The surface this binder covers, on a thioesterase family protein from Enterococcus, is a stretch of β-strands where exposed leucines lie among lysines, glutamates and glutamines. It offers a greasy patch with a border of mixed charge.

Target sequence: MRQKQFTVTKDLTAEKMGSGGLAVLATPAVVQMVENTCFEYLQEKQLDSTKTTVGVKFELVHLKPSKIGATITVEVDIELSQSGKTLFLFQCYEGNVVIAKGKHQRVEVKTADFLNQL

The starting design, a 67-residue minibinder: GGSAAGYDPEALLSFVRRNRRARPRASRALERWIKSGASKEEILDLIEFVFDDDPELMEEYKRVLNQ

Predicted starting complex, target first:
Amino acid sequence: MRQKQFTVTKDLTAEKMGSGGLAVLATPAVVQMVENTCFEYLQEKQLDSTKTTVGVKFELVHLKPSKIGATITVEVDIELSQSGKTLFLFQCYEGNVVIAKGKHQRVEVKTADFLNQL
Amino acid sequence: GGSAAGYDPEALLSFVRRNRRARPRASRALERWIKSGASKEEILDLIEFVFDDDPELMEEYKRVLNQ
């Protein structure tokens, strides 16, 4: 289990990111916060500097809005890891209130091989 | 056997338990999700995650899910 905190800045609002008309935490910003947390968690465990992970699936329910200045706590947990794939379950909190939850999948790749196949 | 979840959780759970020795961690995750009332779509997603490298086995699990 891994936690990371983020502050809702003006740049992370739906209005600024173009995902909506309101100056509240954008749904795509929540996706970025969760992906960053999952990525860092796996990268800290990675012993092979030629490898990284890429996101391949994301499922989110964004339950509650958050204001500029709010602190968002992202909590991620590895449900299953096999064959270079990791399935995360996540919840996001503002204080003790769950504001988002879902699942995220990442796949281990060799950086050079991945880039050569572009 | 449909249910509120859209599949027969007892039939699927029995199948998962009978076949768990090949993939014990995956089988435990499937059991947890079935027992917690996961939807058919969620179970399908987990089956596809677990068995994407074995299409024959994936289809066998899907057949049981769709019974």
């Amino acid at each position: 289990m891994r936690q990371k905190q983020f502050t809702v800045t003006k740049d992370l609002t739906a209005e600024k990111m173009g995902s909506g008309g309101l100056a509240v935490l954008a749904t795509p910003a929540v996706v970025q916060m969760v992906e960053n947390t999952c990525f860092e968690y796996l990268q800290e465990k990675q012993l092979d500097s030629t490898k990284t992970t890429v996101g391949v699936k994301f499922e989110l329910v964004h339950l509650k809005p958050s204001k500029i200045g709010a602190t968002i706590t992202v909590e991620v947990d590895i449900e299953l890891s096999q064959s270079g794939k990791t399935l995360f379950l996540f919840q996001c909190y503002e204080g003790n209130v769950v504001i988002a939850k879902g699942k995220h999948q990442r796949v281990e790749v060799k950086t050079a091989d991945f880039l050569n196949q572009l | 056997g449909g249910s509120a979840a859209g599949y027969d959780p007892e039939a699927l759970l029995s199948f998962v338990r009978r076949n768990r020795r090949a993939r014990p961690r995956a089988s435990r995750a499937l059991e947890r999700w079935i027992k917690s009332g996961a939807s058919k779509e969620e179970i399908l997603d987990l089956i596809e995650f677990v068995f994407d490298d074995d299409p024959e086995l994936m289809e066998e699990y899907k057949r049981v899910l769709n019974q």

All structures and binding outcomes here were computed, and none was measured. At the start, the binder's second helix set Arg32 and Trp33 against the target's Glu79, with Trp33 also resting on Leu87 and Lys103. Its third helix laid Phe49 beside the target's Leu80 and Leu87, while the binder's Glu42, Asp45 and Asp52 paired with target lysines. This design was the first lead, and each candidate was built on the current lead.

The first candidate was E42R+D53L. The binder's Glu42, in helix 3, formed a salt bridge with the target's Lys103, and its loop residue Asp53 grazed the target's Ser83. With these edits in place, the binder was predicted to underperform the current lead. Arg42 only brushed the target's Glu79, Leu53 found no lasting partner, and the binder shifted, losing the polar links from Arg32 and Trp33 to Glu79. A positive charge facing Lys103 was a plausible cause, though the edits were not separated.

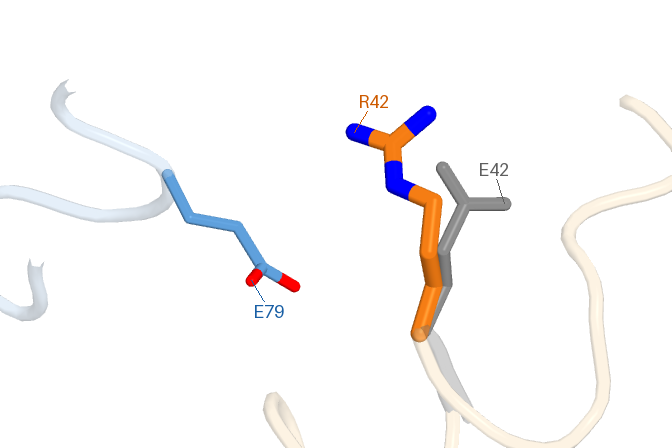
E42R near the target's Glu79, with the old binder laid onto the new pose; in close-ups the old side chain is gray, the new one orange and target residues blue. Dashes in these pictures mark polar contacts in a single prediction; only those that persist from model to model count as bonds in the text.

Next came V50A, in helix 3, where the backbone of Val50 hydrogen-bonded to the target's Gln82. Predicted affinity improved, and this became the current lead. Ala50 kept the same bond, so the contacts did not explain the gain, although a smaller side chain may have sat more comfortably.

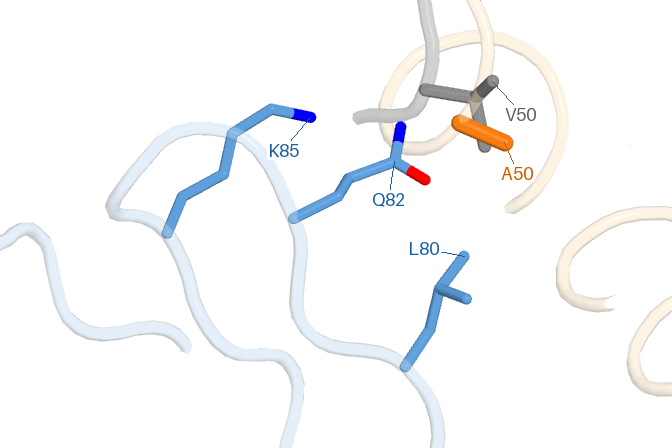
V50A with the target's Leu80, Gln82 and Lys85.

W33Y+F49M+A50M changed both interface aromatics and the new alanine. Trp33 touched the target's Glu79, Leu87, Leu89 and Lys103; Phe49 lay against its Leu80, Lys85, Thr86, Leu87 and Gln105; and Ala50 bonded to its Gln82. The computed call was a large loss. The binder could not be placed reliably, perhaps because the substitutes covered the leucines poorly, but no single edit could be blamed.

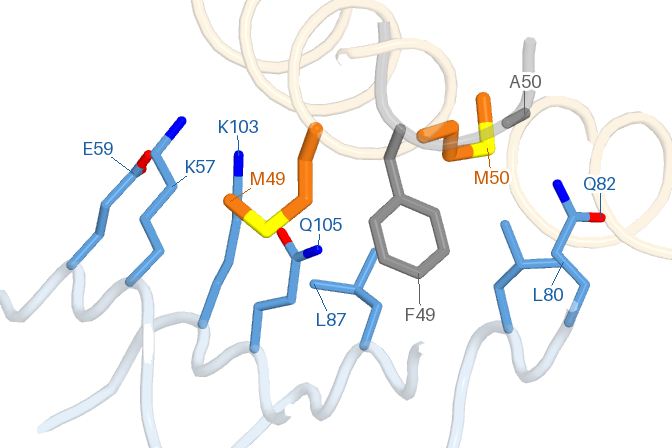
F49M+A50M with target residues including Leu80, Gln82 and Leu87.

R25K+E42D conserved both charges. Arg25, in helix 2, skimmed the target's Leu80 and Ser81, while Glu42 paired with its Lys103. Predicted binding went up, and both edits were carried forward. Lys25 made the same light contacts. Asp42 kept the salt bridge despite lying near the target's like-charged Glu59, and the binder's Asp45 now paired with Lys103 too. The shorter acid may have let both carboxylates share that lysine, though Lys25 could also have contributed.

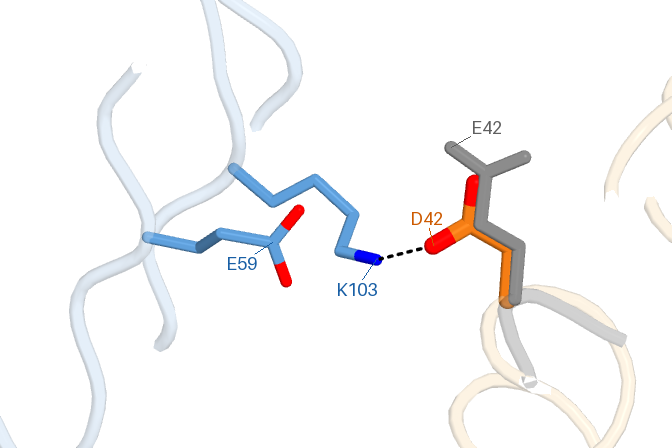
E42D with the target's Glu59 and Lys103.

K25P replaced the lysine that skimmed the target's Leu80 and Ser81. The modelled binder roughly matched the current lead, which stayed. Pro25 still brushed Leu80, and the binder's Arg32 added a hydrogen bond to the backbone of the target's Glu79. Position 25 apparently did not need its charge.

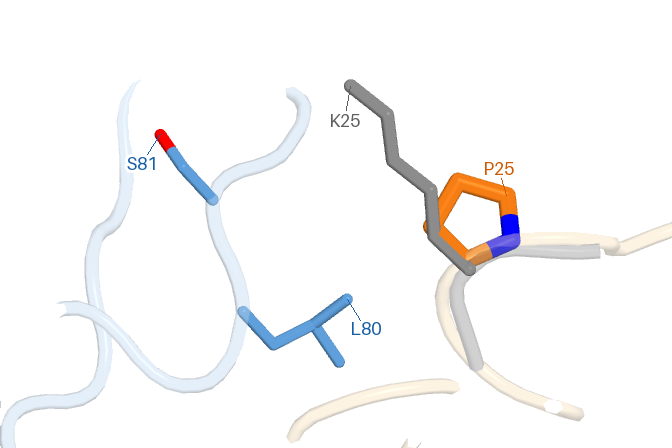
K25P with the target's Leu80 and Ser81.

A26D+R32Q altered helix 2, where Ala26 lightly touched the target's Leu80 and Arg32 formed a salt bridge with its Glu79. Predicted affinity declined steeply, and no trustworthy binding arrangement emerged. Putting an acid beside a leucine or removing the partner of Glu79 could each have been costly.

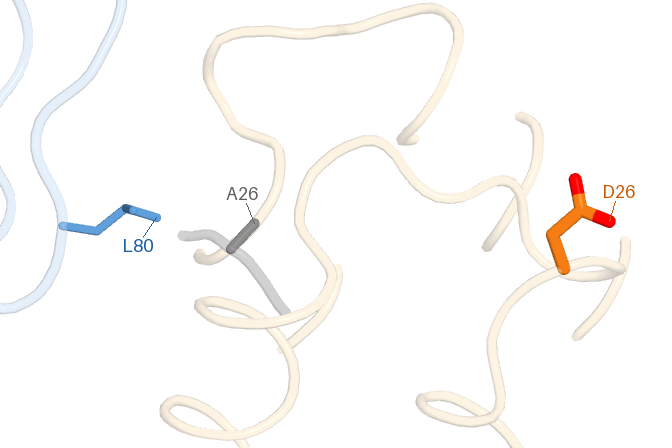
A26D beside the target's Leu80, with the variant laid onto the earlier design's pose.

D8N+R32K+A38K changed the same arginine, along with Asp8 and Ala38, loop residues with no persistent target contact. The predicted result was a gain, making this the current lead. Lys32 preserved the bridge to the target's Glu79, Lys38 grazed its Leu89, and Asn8 remained out of contact. The binder's Asp45 also settled against the target's Lys103. These modest changes did not reveal which edit helped.

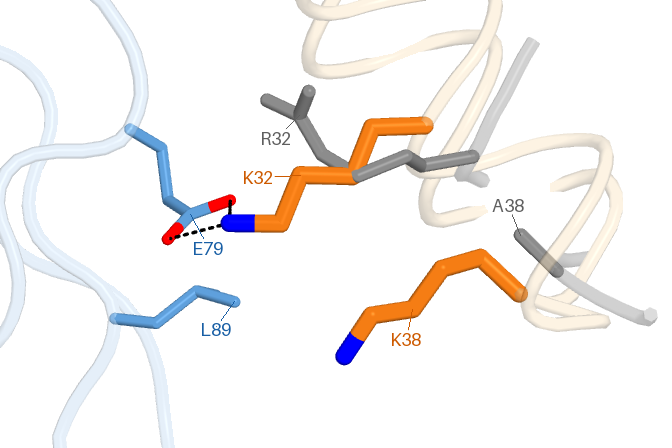
R32K+A38K with the target's Glu79 and Leu89.

In K25G+K38F+A50W, the outgoing lysines had only glancing contacts, Lys25 with the target's Leu80 and Ser81 and Lys38 with its Leu89, while Ala50 bonded to its Gln82. Computed binding was sharply down, with no dependable placement of the binder. Tryptophan may have been too bulky at position 50, but glycine can weaken a helix, and Phe38 was not tested alone.

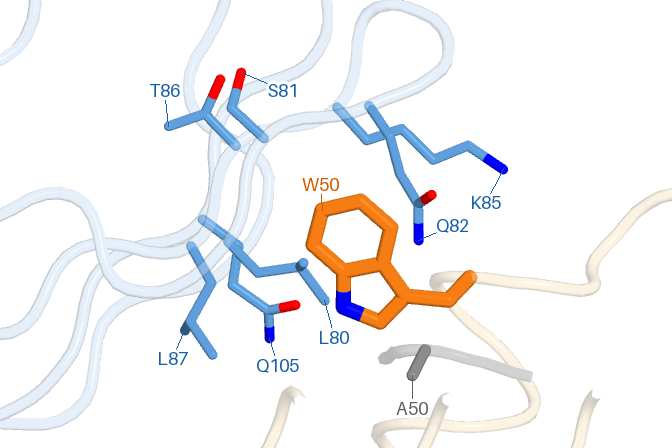
A50W with target residues including Leu80, Gln82 and Lys85.

F49Y added a hydroxyl to the helix 3 ring nestled among the target's Leu80, Lys85, Thr86, Leu87 and Gln105. This binder was predicted to fall far short of the current lead. Tyr49 kept most of the packing and even hydrogen-bonded to the target backbone at Leu80 and Lys85 through Leu87. Those bonds may not have repaid the cost of stripping water from a hydroxyl and fitting it into a snug site.

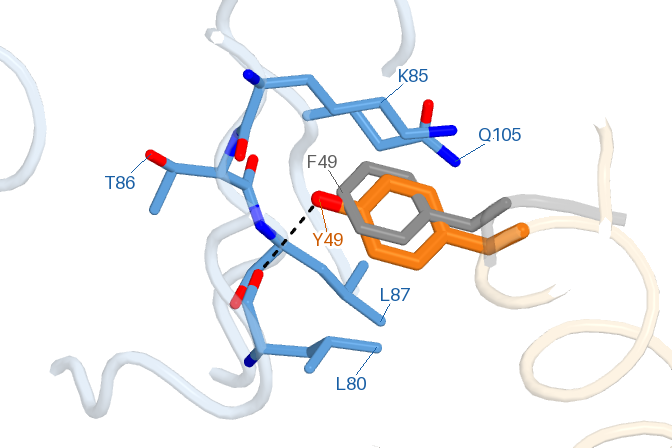
F49Y with the target's Leu80, Lys85, Thr86, Leu87 and Gln105.

F49L replaced the same phenylalanine, whose backbone also hydrogen-bonded to the target's Lys85. Modelled affinity dropped substantially. Leu49 lost that bond and the contact with the target's Thr86. The binder's Leu46 now leaned on Leu80, but its Asp45 no longer packed against Lys103. Together with the tyrosine result, this suggested a site suited to a flat, wholly nonpolar ring.

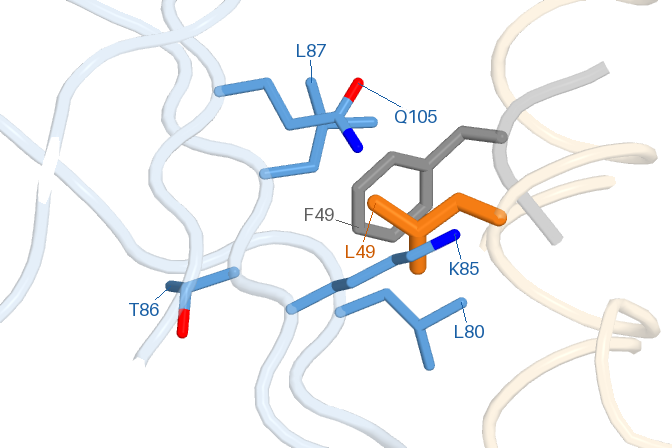
F49L with the target's Leu80, Lys85, Thr86, Leu87 and Gln105.

D52Y changed the loop aspartate that formed a salt bridge with the target's Lys85. The prediction was a loss. Tyr52 rested against the lysine, and the binder's Glu41 came near the target's Glu59. Packing was probably a poor substitute for the charge pair, and the neighbouring acids may have added repulsion.

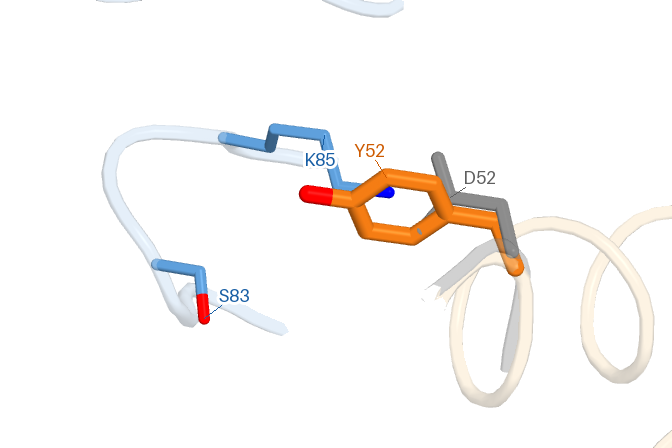
D52Y with the target's Ser83 and Lys85.

K32R+D42E+D45E lengthened charged side chains: Lys32, paired with the target's Glu79, and Asp42 and Asp45, which shared its Lys103. Predicted binding went down. The salt bridges survived, and Arg32 added a bond to the Glu79 backbone, but Glu45 lacked the aspartate's packing against Lys103. Shorter side chains may have fitted better, although their individual effects were unresolved.

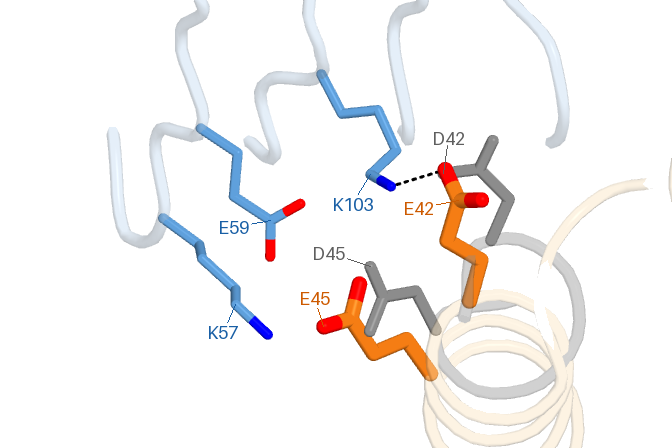
D42E+D45E with the target's Lys57, Glu59 and Lys103.

K25M+D52I put hydrophobic residues in place of Lys25, at the edge of the target's Leu80 and Ser81, and Asp52, the partner of its Lys85. The binder was predicted to do much worse than the current lead, and its position on the target became uncertain. Since position 25 had tolerated proline, the loss of Asp52 was the likelier culprit.

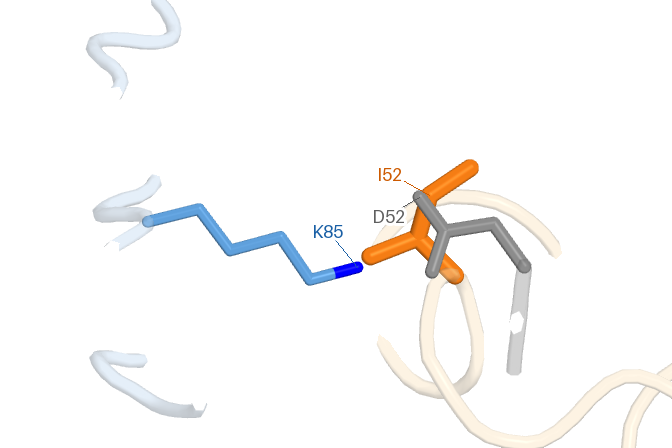
D52I beside the target's Lys85, with the variant laid onto the earlier design's pose.

K38I changed the loop lysine that just reached the target's Leu89. Computed affinity fell a long way. Ile38 made no sustained contact, and the binder's Trp33 lost its packing against the target's Lys103. The contacts did not explain so large a drop, especially as earlier leads had alanine here. The branched side chain may have disturbed the loop.

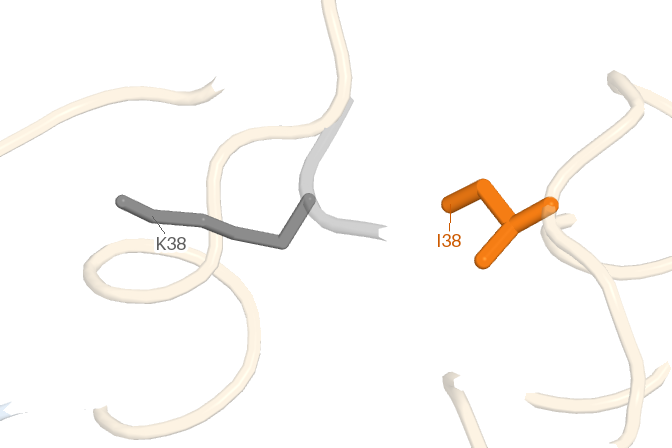
K38I, with the old binder laid onto the new pose and no target residue close enough to draw.

A26Q+A29R+D45N enlarged helix 2's Ala26, which grazed the target's Leu80 and Gln82, and Ala29, which grazed its Glu79 and Leu80. It also neutralized Asp45, a partner of the target's Lys103. The computed verdict was a heavy loss, without a credible bound arrangement. Crowding near Leu80, the missing charge or both could have been responsible.

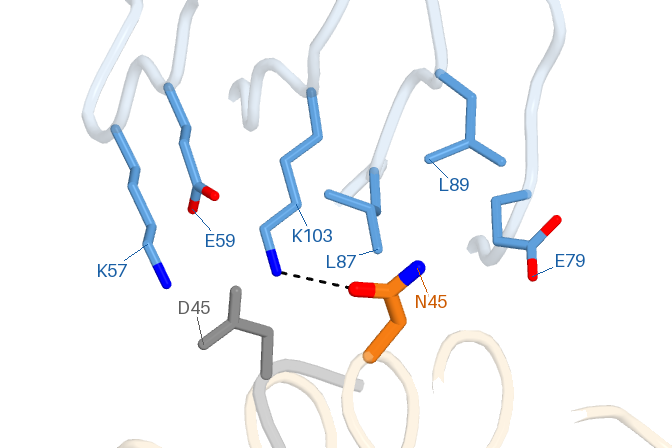
D45N with target residues including Lys57, Glu59 and Lys103.

L46V+F49I+A50S reworked helix 3, where Leu46 brushed the target's Leu80 and Leu87, Phe49 sat against both, and Ala50 bonded to its Gln82. Predicted binding was far lower, and the binder could not be positioned with confidence. Losing the ring was a likely cause, given F49L, though all three substitutes also favor helices less.

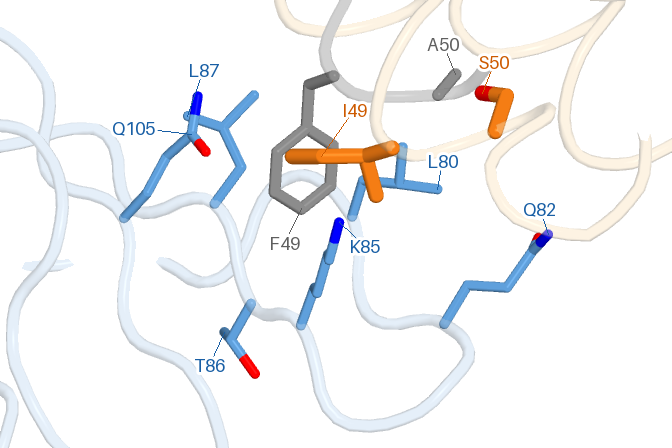
F49I+A50S with target residues including Leu80, Gln82, Lys85 and Leu87.

The best design overall was the seventh candidate, carrying D8N+R25K+R32K+A38K+E42D+V50A. It was predicted to bind far better than the start, with a confidently modelled interface.

Final sequence: GGSAAGYNPEALLSFVRRNRRARPKASRALEKWIKSGKSKEDILDLIEFAFDDDPELMEEYKRVLNQ

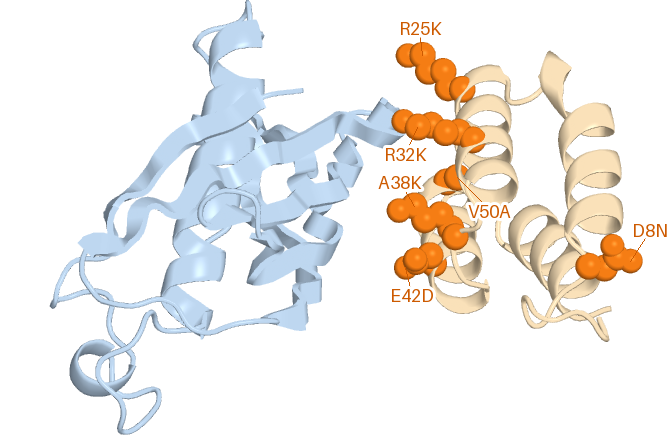
The whole final complex, with the target pale blue, the binder pale orange and side chains that differ from the start as orange spheres.

Against this target, the predictions favor phenylalanine at binder position 49, beside the target's Leu80 and Leu87, and a small alanine at 50, its backbone bonded to the target's Gln82. Trp33 covered the target's Leu87, Leu89 and Lys103 in the best design, though it was never changed alone. Around this core, they favor complementary charges: lysine at 32 for the target's Glu79, aspartates at 42 and 45 for its Lys103, and aspartate at 52 for its Lys85. Binder position 25 appears more forgiving. The predictions argue against tyrosine or leucine at 49, isoleucine at 38, and trading the salt bridge at 52 for packing. More tentatively, since these edits came in groups, they discourage a positive charge at 42 and larger side chains at 26, 29 and 50.